The target is D-ribose pyranase from Actinomycetes.

Target sequence: MPAVPVPRSGVDAMLKLIPALLTPDLLHSLALMGHGDRLAVVDSNYPAHSRHQRVHELFGADTATATRAIMQLLPLDDFVEPAAHRMVPDGDPAFRSPSHDAFEAELSRVEGRAMTAAPIERSAFYEAAREAFAVVHTLDAVPYSCFLITKGVI

Starting binder sequence: HMSLQERLDEMSEEELRERSEEMIEAARERVEADPGNERYAEVYEAALAIYDYHEEAAAEGGEDSEEVIIYKKLIIIFLGRNGDPDLIERFINR

Co-folded model of the target and the binder:
């Protein structure tokens, strides 16, 4: 049986992100998610392991980098508005940070149009994340760098 | 109307193997046709990285394992999202 070709072309540094960030366990979770399932991408302070069973650690990534890698496989849902949410402090729905801007830029780039993440207050985020299929835990230190992404139809 | 996920879930392991290998080959042909295109090379090398995980899973659990089947599906999804716009029509919806 012929083997799949194994060419050696350039661009090694960028392509190594797939095997390093998208671990086999994370790839498996992304494949098992159904239409409308949510993925939480959360910062270093989020209590991922104390609140969730399916947690994927992405060492060395901030949330924008993690989102860029994940969105290569995960379509955004276009049957719901909003399809993505950003965590904000309780009582401050207008709060924004640079990580929020970076996350929306990655969504916009992947979707090819202007995308926003609706604010969700921290206490409500914790409740919504209980239903997330999995949690991607990053080392992002910027406060409130937690997001929900709803999977669409491929 | 069937989504891509539903189509893939109905395919046999043999069909998934054939389709994923064909799509990887098509991605390789794009790189060869335009070797200066960094996007084509990036997509092809990323598909090979997923394929490397496929090979590791097959060595550990056998060719019929659930993990091997999942990796075949992931290769098809990745290439359909990031590769030649026609790949799904050429190989999945034919």
């Amino acid at each position: 049986m012929p083997a799949v070709p194994v060419p050696r072309s350039g661009v090694d540094a960028m392509l190594k992100l797939i095997p390093a960030l998208l671990t086999p366990d994370l790839l498996h979770s992304l494949a098992l998610m159904g239409h409308g399932d949510r993925l939480a991408v959360v910062d270093s302070n989020y209590p991922a392991h104390s609140r969730h069973q399916r947690v994927h650690e992405l060492f060395g990534a901030d949330t924008a980098t993690a989102t860029r890698a994940i969105m290569q496989l995960l379509p955004l849902d276009d049957f719901v508005e909003p399809a993505a949410h950003r965590m904000v402090p309780d009582g401050d729905p207008a709060f924004r940070s640079p990580s929020h801007d970076a996350f929306e830029a990655e969504l916009s780039r992947v979707e090819g149009r202007a995308m926003t993440a609706a604010p969700i207050e921290r206490s409500a985020f914790y409740e919504a994340a209980r239903e997330a299929f999995a949690v991607v835990h990053t080392l992002d230190a910027v406060p409130y760098s937690c997001f929900l992404i709803t999977k669409g139809v491929i | 109307h069937m989504s891509l996920q539903e189509r893939l879930d109905e395919m046999s392991e043999e069909e998934l193997r054939e389709r994923s290998e064909e799509m990887i080959e098509a991605a390789r042909e794009r790189v060869e046709a335009d070797p200066g295109n960094e996007r084509y090379a990036e997509v092809y090398e990323a598909a090979l990285a997923i394929y490397d995980y496929h090979e590791e899973a097959a060595a550990e659990g056998g060719e019929d394992s659930e993990e091997v089947i999942i990796y075949k599906k992931l290769i098809i999804i990745f290439l359909g999202r990031n590769g030649d716009p026609d790949l799904i029509e050429r190989f999945i919806n034919r």

All structures and outcomes here are computed predictions, not measurements.

The first variant, I70Y/I77W, is expected to be a weaker binder than the start. It puts bulky aromatics on binder helix 4, but neither design docks reliably, so contacts cannot explain the difference. The start remains the baseline.

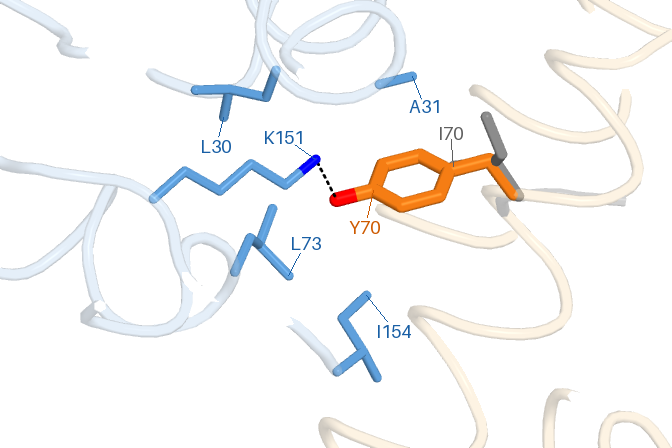
I70Y near target L30, A31 and L73, with the old binder overlaid on the new pose (old side chain gray, new orange, target blue). Dashes in these pictures mark polar contacts in a single prediction; some don't hold up in repeat predictions, and the text doesn't count them.

F78L is predicted to boost binding greatly and becomes the baseline. The binder now takes a defined position, with its L78 on helix 4 against target Q72 and L73. Leucine probably fits a space that cannot accommodate the larger, rigid ring.

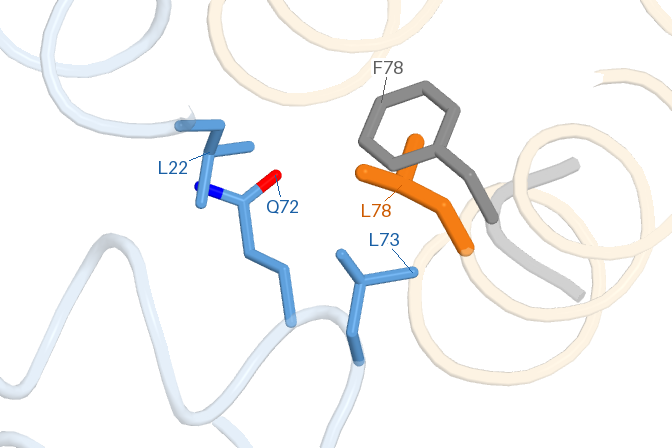
F78L beside target L22, Q72 and L73.

With V43I/L74P/R81A, predicted binding is sharply reduced, and docking becomes uncertain. In the baseline, binder V43 grazes target Q72, and binder L74 rests on target L27, A31 and L73. Binder R81 hydrogen-bonds to the target backbone at M71 and L74 and forms a salt bridge with E111. Alanine cannot replace those bonds, and proline may distort helix 4; either could be responsible.

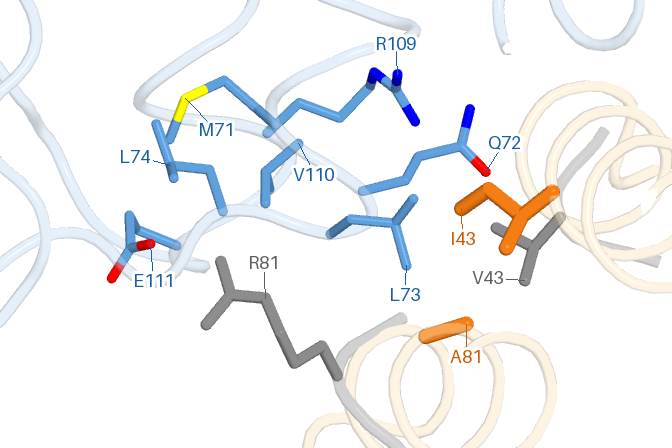
R81A and V43I overlaid on the earlier pose, near target M71, Q72 and E111.

A46W/Y53F/N82L is expected to be a much weaker binder, with no dependable placement. The substitutions remove the groups through which binder Y53 and N82 hydrogen-bond to the target backbone at L22 and Q72, respectively. Tryptophan may also crowd target P19, L22 and Q72, which alanine only brushes. These effects cannot be separated.

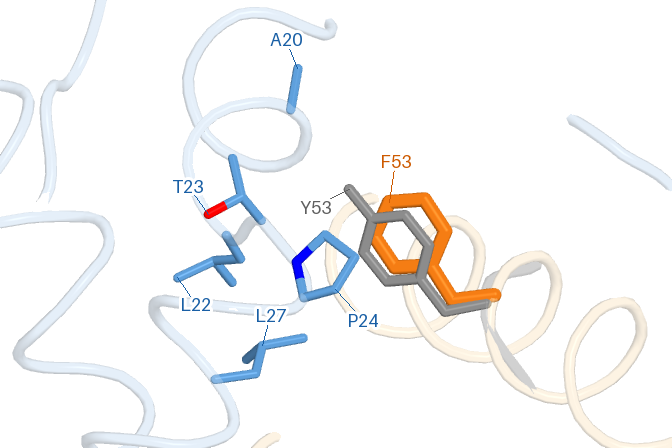
Y53F overlaid on the earlier pose, near target L22, T23, P24 and L27.

L48P/L78F is predicted to diminish binding severely, again leaving the pose unresolved. Binder L48 has no lasting target contact, though proline could disrupt helix 3. Restoring phenylalanine beside target Q72 and L73 undoes the earlier improvement and may be sufficient alone.

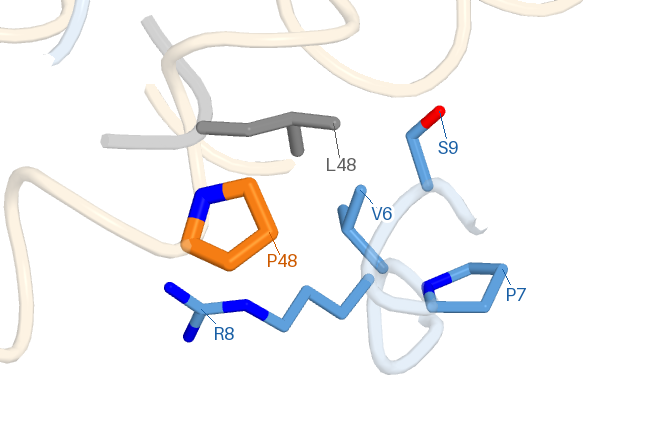
L48P overlaid on the earlier pose, near target V6, P7, R8 and S9.

Predicted binding is greatly improved by R39F/A46N, and both helix 3 substitutions join the baseline. Binder R39 hydrogen-bonds to the target backbone at R109 and V110, but brings its positive charge close to that of R109. In a shifted pose, phenylalanine lies against target R68, Q72 and R109, plausibly relieving repulsion. Binder N46 turns alanine's glancing contact into packing with target L22 and a hydrogen bond to Q72. Either change could drive the gain.

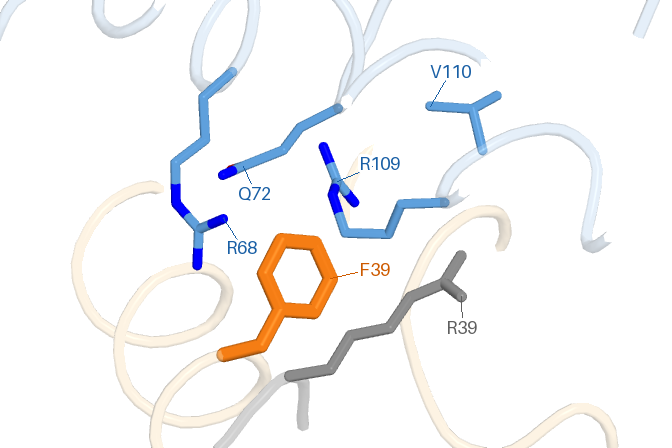
R39F among target R68, Q72, R109 and V110.

E25L/E42A/D52E is expected to be a far weaker binder and has no reliable pose. Binder E25 and D52 make no steady target contact, whereas E42 forms a salt bridge with target R68 and a hydrogen bond with Q72. Losing that carboxylate is the likeliest cause, although it is not tested alone.

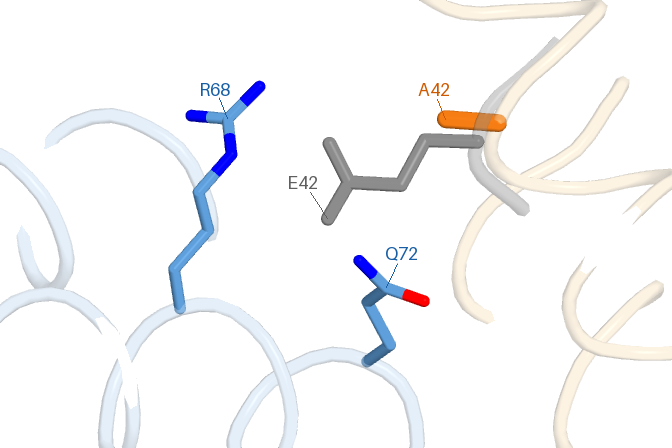
E42A overlaid on the earlier pose, facing target R68 and Q72.

For F39K/Y53R/L78I, predicted binding is heavily reduced and the placement is uncertain. Lysine brings positive charge back toward target R68 and R109, while arginine replaces the ring covering target T23, P24 and L27. Isoleucine, branched nearer the backbone than leucine, may fit less well against target Q72 and L73. All three could contribute.

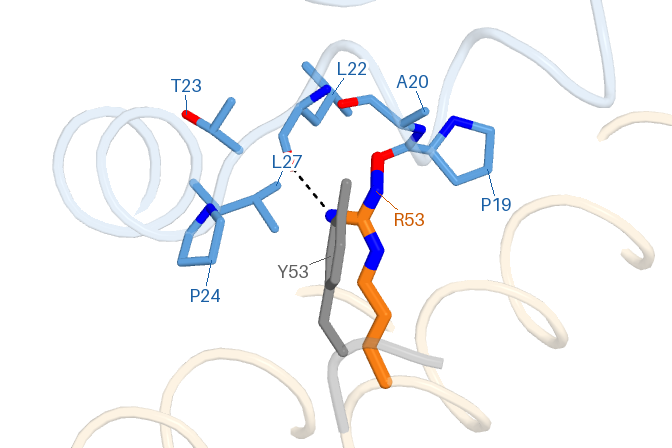
Y53R near target L22, T23, P24 and L27.

I88V leaves predicted binding essentially unchanged. Neither side chain engages the target from this position on binder helix 5, and the baseline stays.

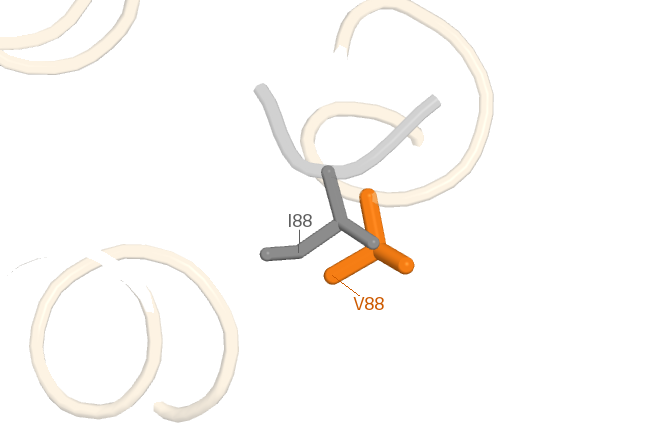
I88V, with no target residue close enough to draw.

R17A/H54A/Y71F is expected to be a stronger binder, and all three substitutions carry forward. Binder Y71 contacts target L27; phenylalanine also reaches P24, perhaps because this nonpolar patch suits a ring without a hydroxyl. Elsewhere, binder L48 gains contact with target V6. Binder positions 17 and 54 have no steady target contact before or after, but could help indirectly, since alanine favors helices.

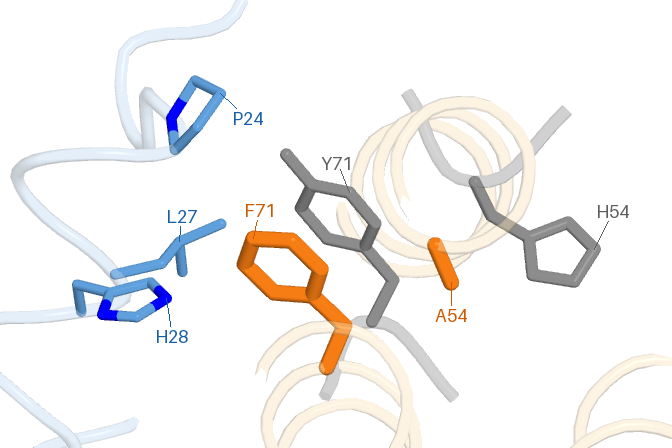
Y71F and H54A with target P24, L27 and H28.

E42N/R81V is predicted to diminish binding greatly, and the binder docks differently. Its residue 42 gives up the salt bridge to target R68 and the hydrogen bond to Q72, touching K16 instead. Binder V81 keeps neither arginine's backbone bonds to target M71 and Q72 nor its packing with L73 and P75. One or both original side chains probably help orient the binder.

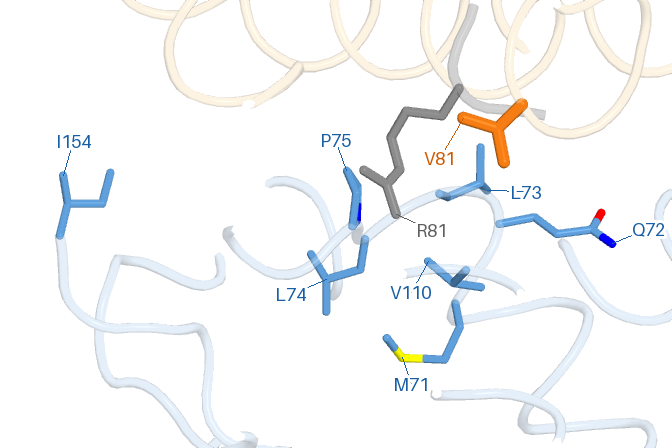
R81V near target M71, Q72, L73 and P75.

Predicted binding holds about level with A49L/I77M/N82L, which is not adopted. Binder L49 meets target A20 more fully, while binder M77 keeps target I154 but loses L73. Binder L82 forfeits the backbone bond to target Q72 but lies against Q72 and V110. The pose shifts, adding a salt bridge from binder E42 to target R109 among other changes, so gains may offset losses.

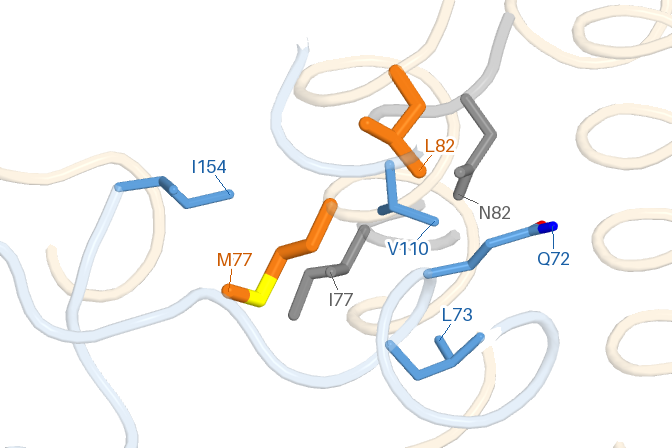
N82L and I77M beside target Q72, L73, V110 and I154.

L4I/Y44F/F71Q is expected to be a weaker binder. Binder residue 4 keeps its packing and backbone hydrogen bond with target I154, but binder residue 44 loses target P7 as the pose shifts. Binder Q71 only skims target P24, where phenylalanine covers P24 and L27. A polar amide on this nonpolar patch is a plausible, unproven cause.

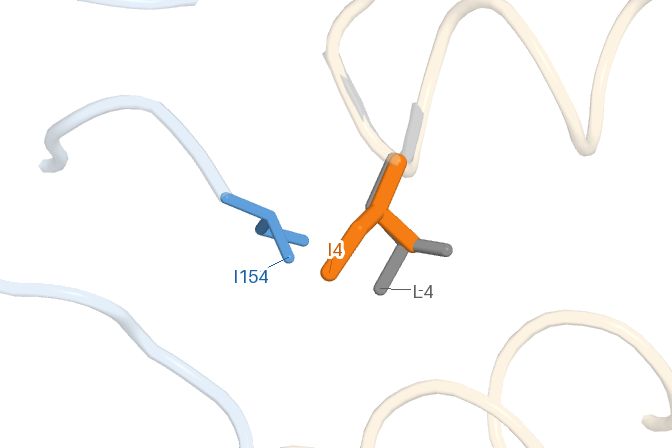
L4I at target I154, with the old binder overlaid on the new pose.

Y51T makes little difference to predicted binding and is not kept. Neither residue contacts the target steadily. The shifted pose separates binder Q5, R28 and L48 from target I154, P7 and V6, respectively, suggesting that these contacts are dispensable.

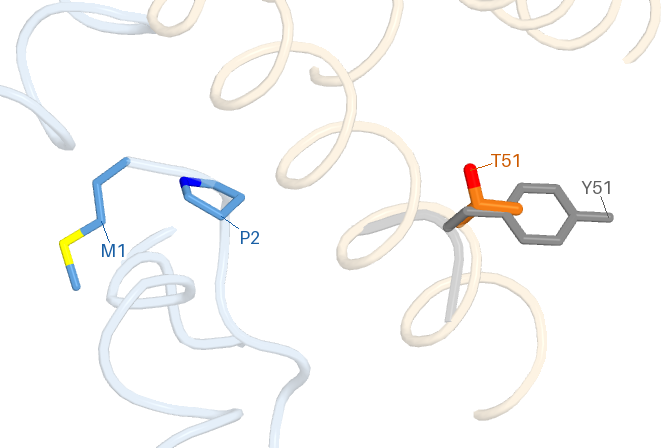
Y51T with target M1 and P2.

N46I is expected to bind about as well as the baseline, which retains asparagine. Isoleucine cannot hydrogen-bond to target Q72, but nestles against I18, P19, L22 and Q72, while a shift draws binder F39 off target R68 and Q72. Broader nonpolar contact may compensate for the losses.

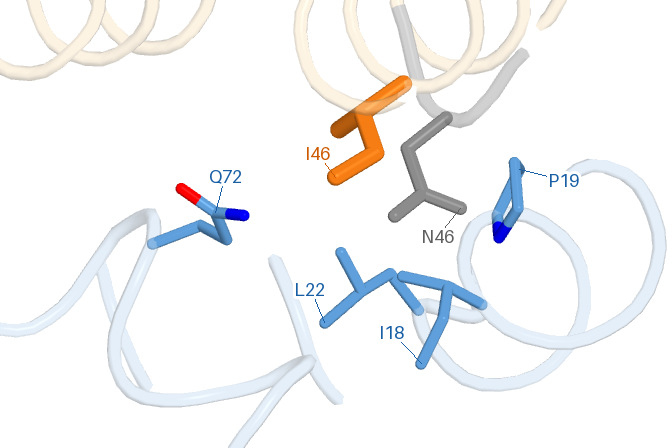
N46I among target I18, P19, L22 and Q72.

Predicted binding is reduced with Q5Y/P35Y/E38L. Binder Y35 newly brushes target R8 and V11, and binder L38 reaches target M14. However, binder Y5 scarcely meets target I154, against which glutamine rests, and the shifted pose breaks binder L4's backbone bond to that residue. The added contacts apparently fail to repay those lost.

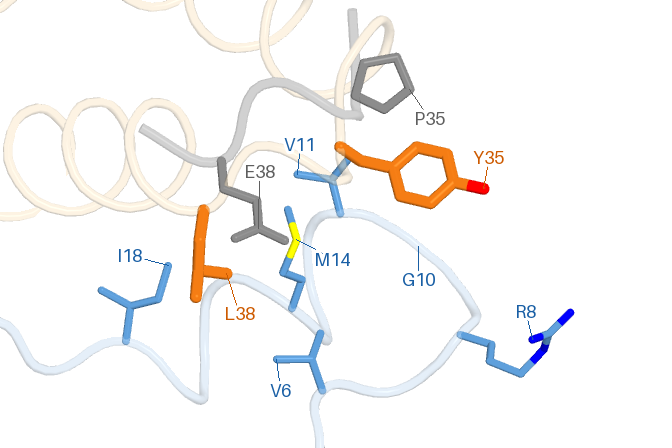
P35Y and E38L near target R8, V11 and M14.

The reversion F39R is predicted to diminish binding. The ring's contacts with target R68, Q72 and R109 disappear, and arginine finds no steady partner in the shifted pose. This isolates a benefit of phenylalanine, consistent with these target arginines preferring an uncharged neighbor.

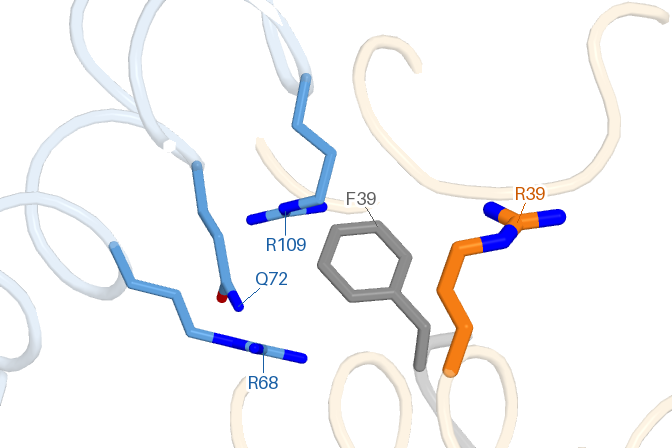
F39R beside target R68, Q72 and R109.

With E21V/E45D, predicted binding is about the same, and the baseline stands. Binder E21 and E45 only graze target P2 and R8, respectively, so losing those contacts presumably costs little.

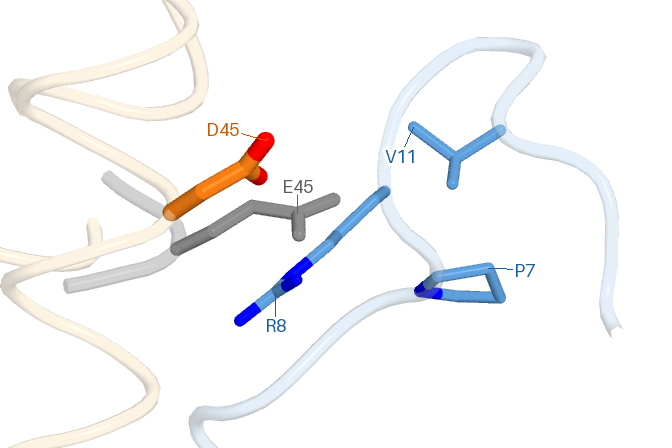
E45D near target P7, R8 and V11.

The best design overall is R17A/R39F/A46N/H54A/Y71F/F78L, which is confidently placed and expected to be a much stronger binder than the start.

Final binder sequence: HMSLQERLDEMSEEELAERSEEMIEAARERVEADPGNEFYAEVYENALAIYDYAEEAAAEGGEDSEEVIIFKKLIIILLGRNGDPDLIERFINR

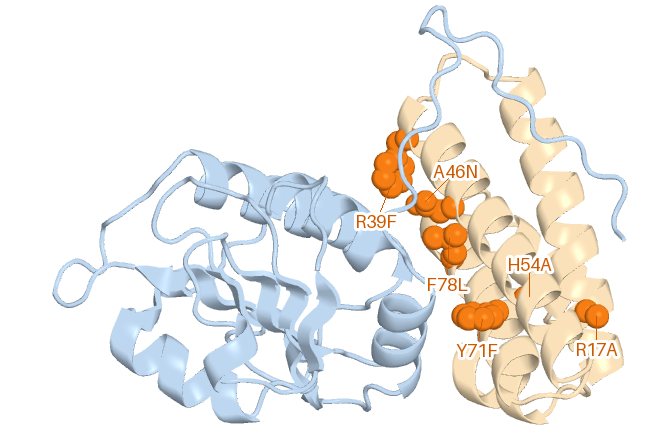
The final complex, with the target pale blue, the binder pale orange and side chains that differ from the start as orange spheres.

The predictions favor an interface carried by binder helices 3 and 4. The clearest preferences, each isolated by a single substitution, are leucine over phenylalanine at binder position 78, against target Q72 and L73, and phenylalanine over arginine at binder position 39, beside target R68 and R109. The target's nonpolar surface at P24, L27, A31 and L73 appears to suit aromatic rings at binder positions 53 and 71 and aliphatic side chains at 50, 74 and 77.

Combined substitutions suggest keeping binder E42 to pair with target R68, and binder R81 to reach the target backbone at M71 and Q72. Binder N46 and N82 hydrogen-bond to target Q72, although isoleucine at 46 is tolerated, as is leucine at 82 in one combination. The predictions argue against positive charge at binder position 39 and a bulky ring at 78 and, less directly, against prolines within the interface helices, polar replacements for the rings at 53 and 71, and removing the charged side chains at 42 and 81.